Mutations in a minibinder against a GNAT family N-acetyltransferase

The target was a GNAT family N-acetyltransferase from Pseudomonadota: MPSAARPFRIRSLCFHTSKASMSLCATALQRSDLQPNDIDRMFEIYSACYQDTCRVRFKQDLDDKTHCVVLRDACDTIMGFSTLKLFEMHWDNQPGRFIFSGDTIITPEHWGSQQLAFAWSRLIGDLWRQAPDVPLYWFLICKGHRTYRYLRAMVLDYAPRAGHLTEPHVQALMDHLAHTRFGDAYNPATGLLSFKTPQGRLTAELAQVSENHARLPEVAYFLEKNPGYAQGDELVCLCRFTPENLRPLARRLIMAEQLSTC

The starting minibinder was: MDDSESEEEEMMKIFKEEIEKVLEENDADDIEAVLIFLNFLSNFSLDEVDDSDSSDELDDYKIELRKKLKELEEE

Structure prediction before any mutation:
């Protein structure tokens, strides 16, 4: 039985050890294209990385998503994935498209691989191009400071953030999104989700914040806003994924459609 | 060469160009955002490790960016 709390041990490194699984390929899929044994493998990865997991809840959450990116090795074995739900609604009589980020996991022996992030970003760009005249939003719930920091890396303006009061109409949208999806778990006074039944929480090792990171303004802000993150509380976040709001590197990765043309 | 490998090569060239611009601009906020973005590329999972064990073409740029950020903070 695998231990969910222990890091994987890399096998001995000798001159004759094959590393064929180091050849990785990431592909974007419709959720409906996943096969039952893919889903079984995904839960295996998920339950090795989180505590308080349940296959039924994992499957139900996965069934609610619309897209995923799957990372496979040379043997076609899943080594990581990222899920998302693309959904549409009108808010304040304006159309909107929303990407709700789901689980994102890579097995420890493949940490450092860029293929999943690249494929995820390209998928976002494809979704943007489907309806470029409709605002696209990134809606996410952050269990830890590292995921929260991706907002600063990707966009100029996002909510909530240090030194900035969230505009009331943006806060109302965030409250609506969070309440609609999570009901009574959402507290609009704090902007946090608190679950009565654990929903997969960070291990003690992953919940640690290094001294170097704790000094960073956005990390200090996250820790202030979500003091219960180690107990599974999650911070609701929102930003626009539009060309004018994306920082240059993120814009080039997400929005460029002809990177591979001859 | 398959499409994903060619696309990665073109993207690396673009990243290097953008990083060179950021290094010339001396803006600590932009430098830190780039460092987080490069970490996102390598550690897009689980609020995960700060440093990857992988070696990539951007490692020298990460070192240069951290050095520049330190210099700006010491002002």
């Amino acid at each position: 039985m695998p231990s969910a709390a222990r890091p994987f041990r890399i096998r001995s490194l000798c001159f004759h050890t094959s590393k064929a699984s180091m050849s990785l390929c990431a592909t974007a899929l419709q959720r409906s294209d996943l096969q039952p044994n893919d889903i079984d493998r995904m839960f295996e990865i998920y339950s090795a990385c989180y505590q308080d997991t349940c296959r039924v809840r994992f499957k139900q959450d996965l069934d609610d998503k619309t897209h995923c990116v799957v990372l496979r090795d040379a043997c076609d074995t899943i080594m990581g994935f990222s899920t998302l739900k693309l959904f549409e609604m009108h808010w304040d009589n304006q159309p909107g498209r929303f990407i709700f980020s789901g689980d994102t996991i890579i097995t420890p022996e493949h940490w450092g691989s860029q293929q999943l992030a690249f494929a995820w970003s390209r998928l976002i760009g494809d979704l943007w191009r489907q309806a470029p005249d409709v605002p696209l939003y990134w809606f996410l719930i952050c269990k830890g400071h590292r995921t929260y920091r991706y907002l600063r890396a990707m966009v100029l303006d996002y909510a909530p953030r240090a030194g900035h009061l969230t505009e009331p109409h943006v806060q109302a949208l965030m409250d609506h999104l969070a309440h609609t999806r999570f009901g009574d778990a959402y507290n609009p006074a704090t902007g946090l989700l608190s679950f009565k039944t654990p929903q997969g929480r960070l291990t003690a090792e992953l919940a640690q914040v290094s001294e170097n990171h704790a000094r960073l303004p956005e990390v200090a802000y996250f820790l202030e806003k979500n003091p219960g993150y180690a107990q599974g509380d999650e911070l609701v976040c929102l930003c626009r994924f539009t060309p004018e709001n994306l920082r240059p590197l993120a814009r080039r990765l997400i929005m460029a459609e002809q990177l591979s043309t001859c | 060469m398959d499409d994903s490998e060619s696309e990665e090569e073109e993207m690396m060239k673009i990243f290097k160009e953008e990083i060179e611009k950021v290094l010339e601009e001396n803006d600590a906020d932009d430098i830190e955002a780039v460092l987080i973005f490069l970490n996102f590329l390598s550690n897009f999972s689980l609020d995960e490790v700060d440093d990857s064990d992988s070696s990539d073409e951007l490692d020298d740029y990460k070192i240069e960016l951290r050095k520049k950020l330190k210099e700006l903070e010491e002002e």

Every structure and outcome here was computed, and none came from a binding measurement.

Candidate 1, E5Q/D50P/R66W, was inferior by the score to the starting design, which remained the baseline. D50, in the binder's long loop, had formed a salt bridge with target R146; proline made no lasting contact, and the binder shifted. Positions 5 and 66, in helices 1 and 3, engaged the target neither before nor after, so the lost charge pair or a stiffer loop seemed the likelier cause.

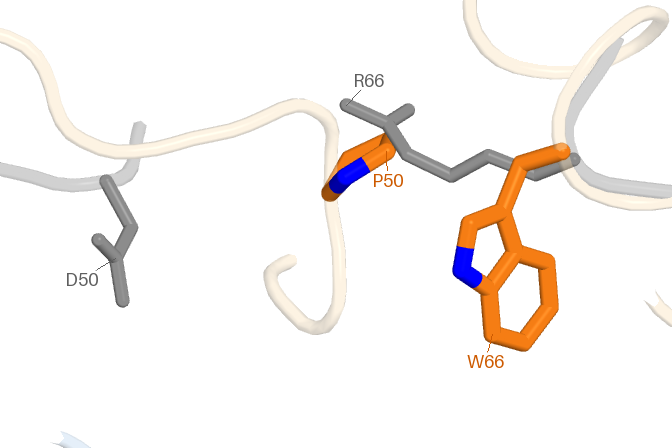
D50P and R66W, with the old binder laid onto the new pose; old side chains are gray, new ones orange, and target residues, when near enough to draw, blue. The close-ups each come from a single predicted structure, whose polar contacts are dashed; a bond that most other predictions lack is treated as absent in the text.

Candidate 2, E32K/V34D/F40V, gave a predicted loss. All three mutations lay in helix 2. K32 gave up the salt bridge to target R149, and D34 put a charge where valine had rested against target L249. F40 had nestled among target A117, W120, Y150 and M154, whereas valine reached only R146 and Y150 in a shifted pose. Poorer nonpolar packing and the charge reversal could both have contributed.

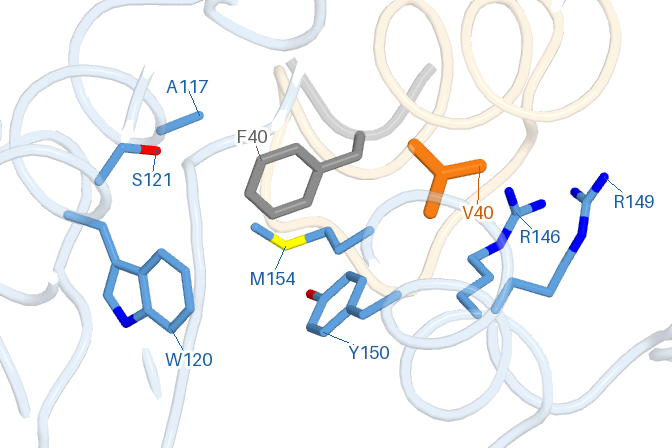
F40V with target A117, W120, R146, Y150 and M154.

Candidate 3, D30E/N39E/S52T, was superior by the score and became the baseline. In helix 2, the longer E30 kept the salt bridge to target R247 and added contact with P248. E39 paired with target R149, taking over from binder E32, where asparagine had found no steady partner. Loop residue T52 only grazed the target. Longer acids plausibly suited this arginine-rich patch, though neither was tested alone.

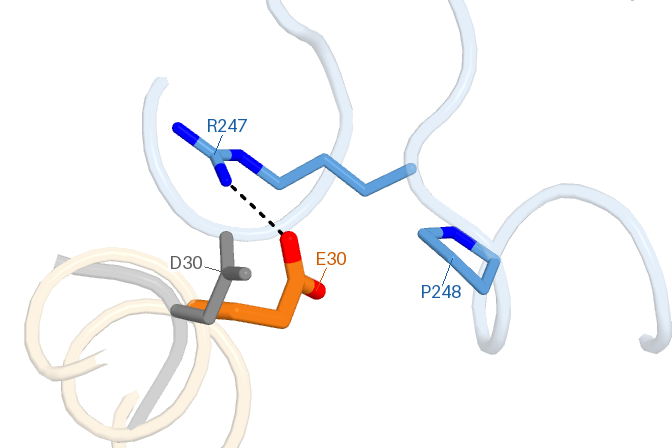
D30E with target R247 and P248.

Candidate 4, I14A/I36Q/S42L, brought a predicted loss. A14 in helix 1 still touched target R252. In helix 2, Q36 gained a hydrogen bond to target E218 but lost isoleucine's packing against R152. L42 kept the backbone hydrogen bond to target G112, while its packing moved from G112 to Q114. The contacts did not single out a cause.

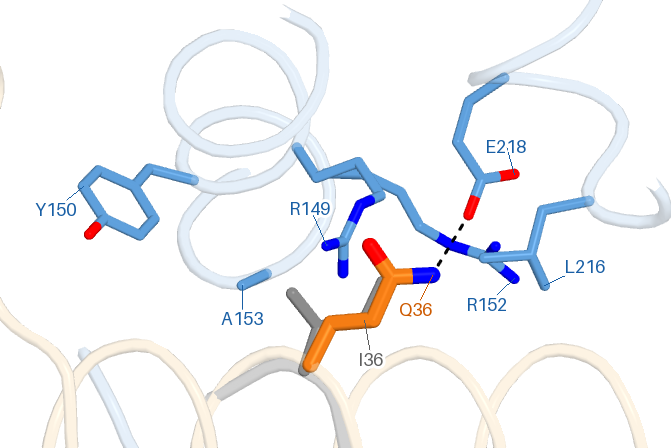
I36Q with target R149, R152, A153 and E218.

Candidate 5, M12I/L46G/D47H, produced a predicted gain and was carried forward. In the loop, G46 gave up contacts with target Y50 and T104 for a backbone hydrogen bond to R146, and H47 lay against target W111 and L206 instead of C49 and L206. The pose changed, and binder S42 gained a hydrogen bond to target Q114. I12 in helix 1 touched target F118 less than methionine had, so a better-seated loop was the more plausible explanation.

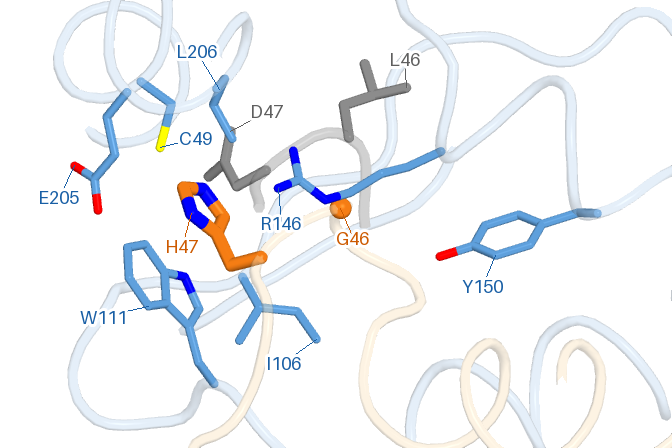
D47H and L46G with target C49, W111, R146 and L206.

Candidate 6, D2S/E8N/S45G, proved superior by the score and replaced the baseline. N8 in helix 1 stayed against target F118 and added hydrogen bonds to Q115 and R122. In the loop, G45 traded serine's packing against target I105 and I106 for a backbone hydrogen bond with I106, perhaps because glycine let the chains approach more closely. Position 2 lost only a faint contact with target C25.

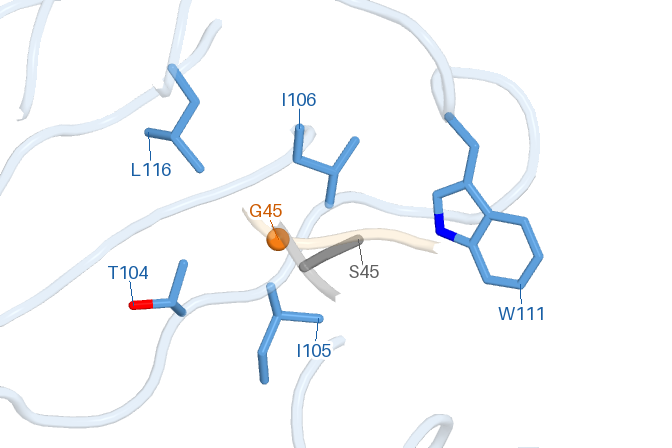
S45G with target T104, I105, I106 and W111.

Candidate 7, S4Q/E18L/I36A, was about level by the score and was not kept. In helix 1, Q4 gained a hydrogen bond to the backbone of target A26, while L18 retained packing against target L249 and R252 but lost the R252 salt bridge. A36 still touched target R152 and A153, though no longer R149. The effects were either small or offset one another.

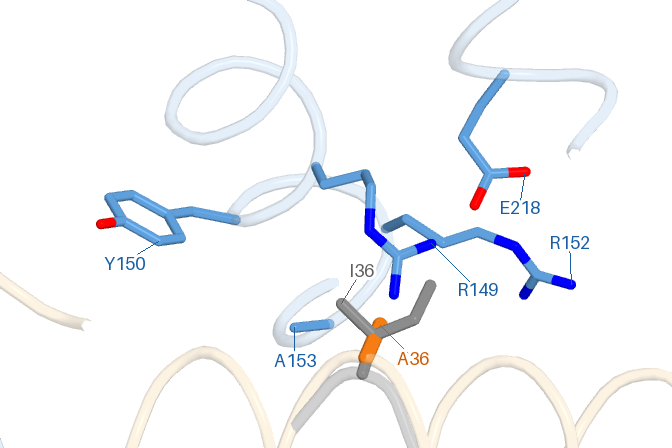
I36A with target R149, R152 and A153.

Candidate 8, S42L/V49D/R66W, gave a large predicted loss. Leucine touched target Q114 but could not replace serine's hydrogen bond to it. D49 in the loop lost valine's contact with target W111, and position 66 remained uninvolved. The binder shifted, and its helix 1 lost contacts at N8, M11 and I19. Either S42L or V49D could have set this off.

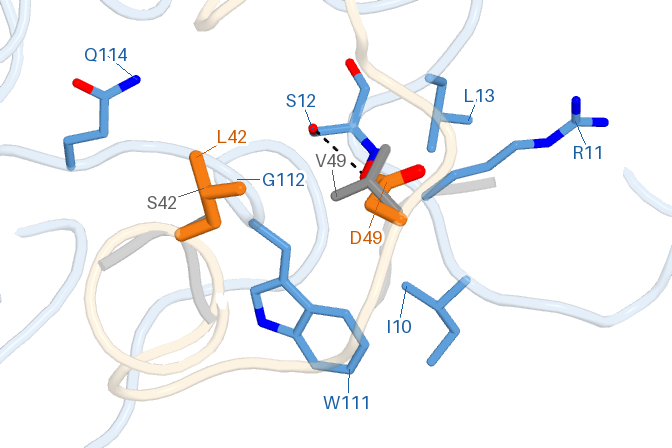
V49D and S42L with target W111, G112 and Q114.

Candidate 9, S4Q/V49D/R66W, left the score essentially unchanged, and the baseline stood. Q4 again bonded to the backbone of target A26, D49 merely brushed target W111 and G112, and W66 had no partner. Since V49D/R66W was tolerated here, S42L became the main suspect in candidate 8, unless Q4 was masking a cost.

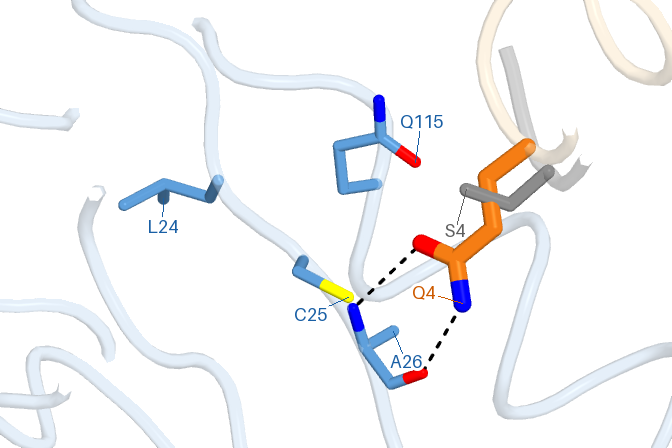
S4Q with target L24, C25, A26 and Q115.

Candidate 10, E5Q/V49D/D50P, showed neither a predicted gain nor a loss and was set aside. D49 again loosened the contact with target W111, while positions 5 and 50 had no steady partner before or after. Binder D50 no longer paired with target R146 in this baseline, which may explain why proline was tolerated here, in contrast to the result for candidate 1.

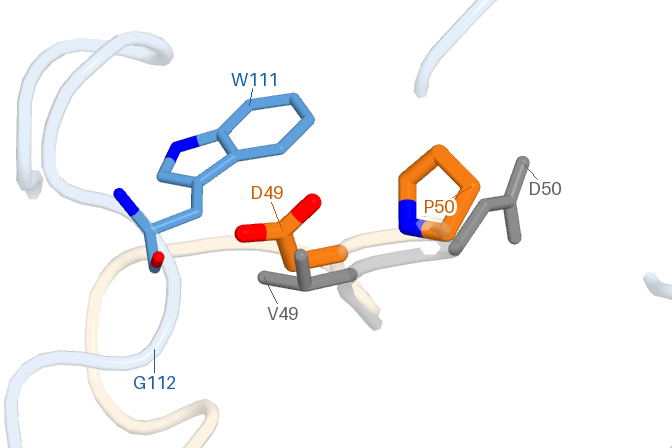
V49D and D50P with target W111 and G112.

Candidate 11, I19V/E48D/D51N, was inferior by the score. Loop residue D48 gained a salt bridge to target R146, which glutamate had only skimmed, and a hydrogen bond to H213; position 51 stayed free. However, the shorter V19 in helix 1 no longer reached target L249, and binder M11, F15 and L41 also lost contacts. The new polar links apparently did not repay the lost packing.

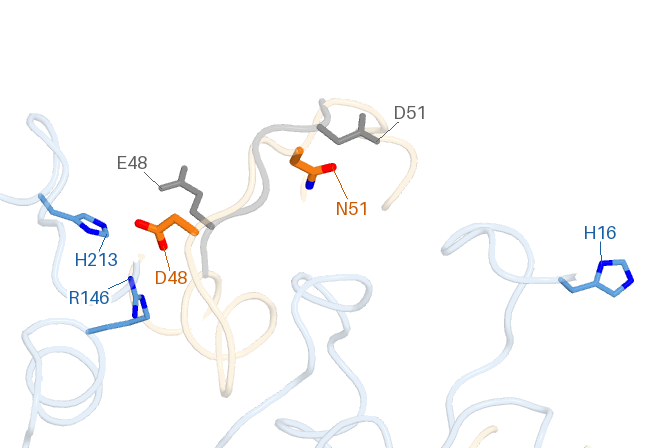
E48D and D51N with target H16, R146 and H213.

Candidate 12, S42L/S55D/D56S, resulted in a predicted loss. Binder S42 and loop residue D56 had both hydrogen-bonded to target Q114, and neither replacement did so. Position 55 remained out of contact, and the pose moved. Another loss involving S42L suggested that this site favored a small polar side chain.

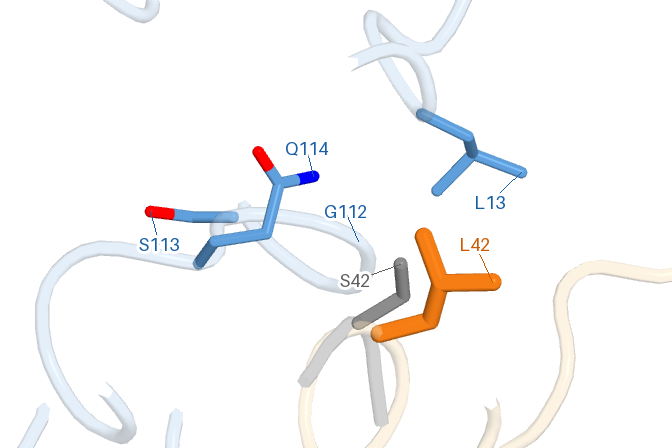
S42L with target G112, S113 and Q114.

Candidate 13, I19V/I36D/N43V, was far inferior by the score. D36 formed salt bridges with target R149 and R152 in place of isoleucine's packing against them. V19 again lost target L249, position 43 in helix 2 stayed marginal, and the binder shifted. Burying a carboxylate beside target A153 may have cost more than the charge pairs returned, on top of any harm from I19V.

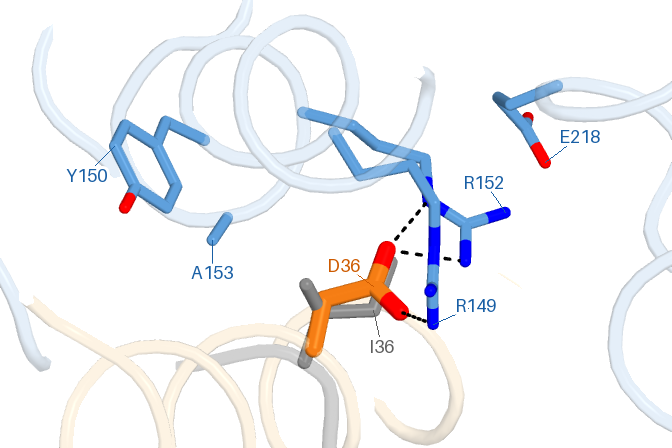
I36D with target R149, R152 and A153.

Candidate 14, F15Y/E30K/F40L, led to a large predicted loss. Y15 in helix 1 kept target L249 but lost F118 and L253. K30 lost target R247 and P248, consistent with repulsion between lysine and arginine. L40 retained only target Y150 from phenylalanine's pocket. The pose changed, and with three sites disturbed together the blame could not be apportioned.

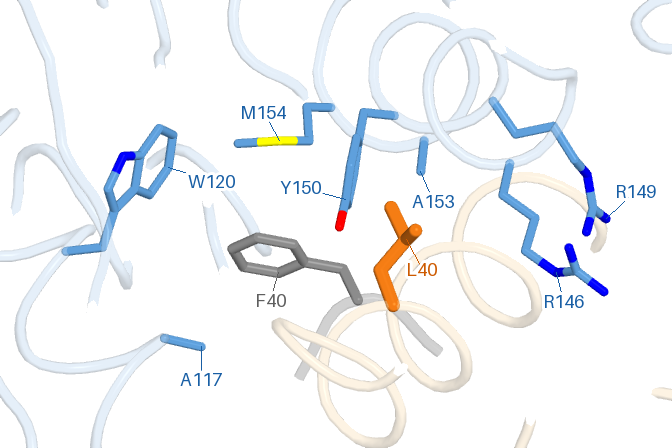
F40L with target A117, W120, Y150 and M154.

Candidate 15, E32D/N43Y/S55R, roughly tied with the baseline and was not adopted. D32 preserved the salt bridge and packing with target R152, although it sat near the like-charged target E218. Y43 exchanged a slight touch on target Y150 for packing against G112, and position 55 still had no partner. These peripheral sites appeared tolerant.

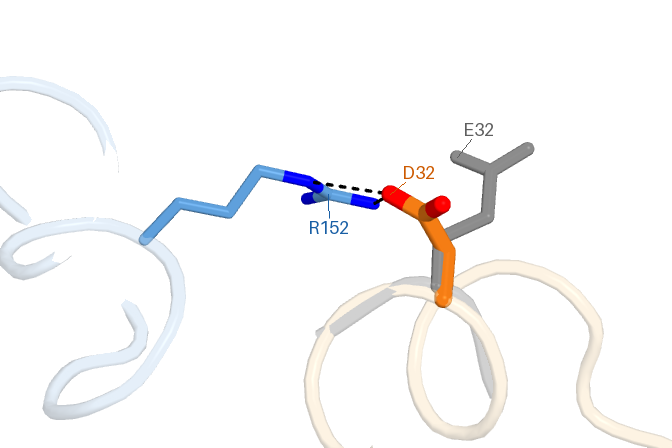
E32D with target R152.

Candidate 16, I14L/E30D/F44D, came out inferior by the score. Loop residue F44 had been enclosed by target T104, L116, A117, W120 and Y150; aspartate left that largely nonpolar site, the pose moved, and binder G45 lost its backbone bond to target I106. L14 met target Q258 instead of R252, and D30 kept target R247 but not P248. Removing the aromatic ring probably mattered most.

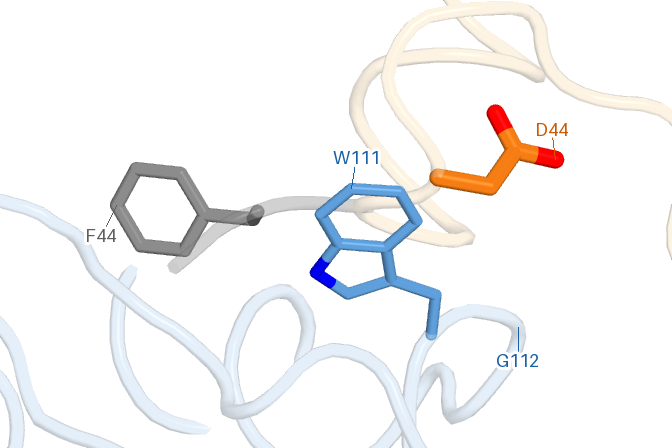
F44D with target W111 and G112, the old binder laid onto the new pose.

Candidate 17, I12L/F40L/G45Q, gave a predicted loss. L12 packed more fully against target F118, but L40 lay against target R146, R149 and Y150, abandoning A117, W120 and M154. Q45 lost the backbone bond to target I106, and in the shifted pose binder N8 lost its hydrogen bonds. An underfilled pocket and a bulkier loop residue were both plausible causes.

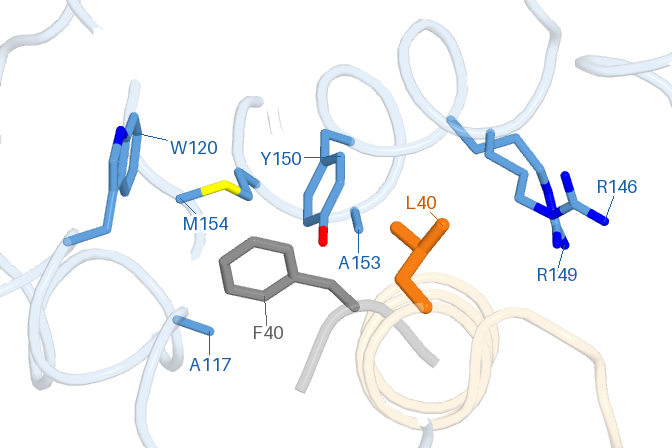
F40L with target A117, W120, R146, R149, Y150 and M154.

The best design was candidate 6, which carried D2S/E8N/M12I/D30E/N39E/S45G/L46G/D47H/S52T. It was far superior to the start by the score, and its interface was predicted with confidence.

Its sequence was: MSDSESENEEMIKIFKEEIEKVLEENDADEIEAVLIFLEFLSNFGGHEVDDTDSSDELDDYKIELRKKLKELEEE

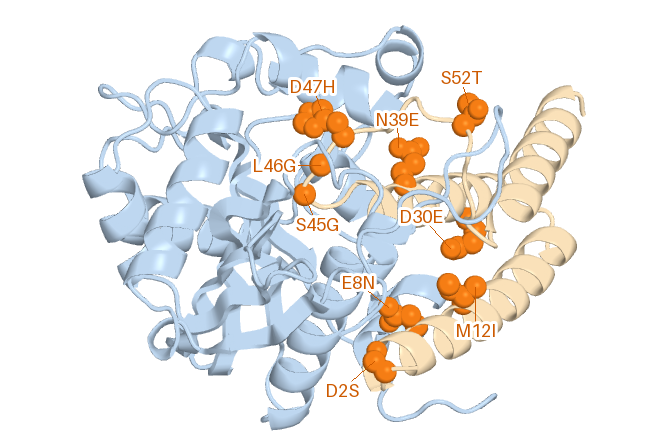
The whole final complex, with the target pale blue, the binder pale orange and side chains that differ from the start as orange spheres.

Because mutations came in groups, the preferences at single positions remained inferences. The predictions favored a hydrophobic core, with binder F40 and F44 against target A117, W120 and Y150, and binder M11, F15, I19, V34 and F37 across the surface formed by target F118, M154, L249 and L253. Position 36 suited a nonpolar residue, with alanine apparently tolerated. Around this core they favored acids at binder positions 29, 30, 32 and 39, facing target R149, R152 and R247. They also favored hydrogen-bonding side chains, with binder N8 at target Q115 and R122 and binder S42 and D56 at target Q114. In the loop, the preferred arrangement had glycines at 45 and 46, a backbone bond to target I106, and binder H47 against target W111 and L206.

The changes to avoid, by these predictions, were smaller or charged replacements for the core phenylalanines, a shorter side chain at 19, acids at 34 or 36, lysines facing the target's arginines, and bulk at 42 or 45. New salt bridges did not rescue candidates that gave up nonpolar packing.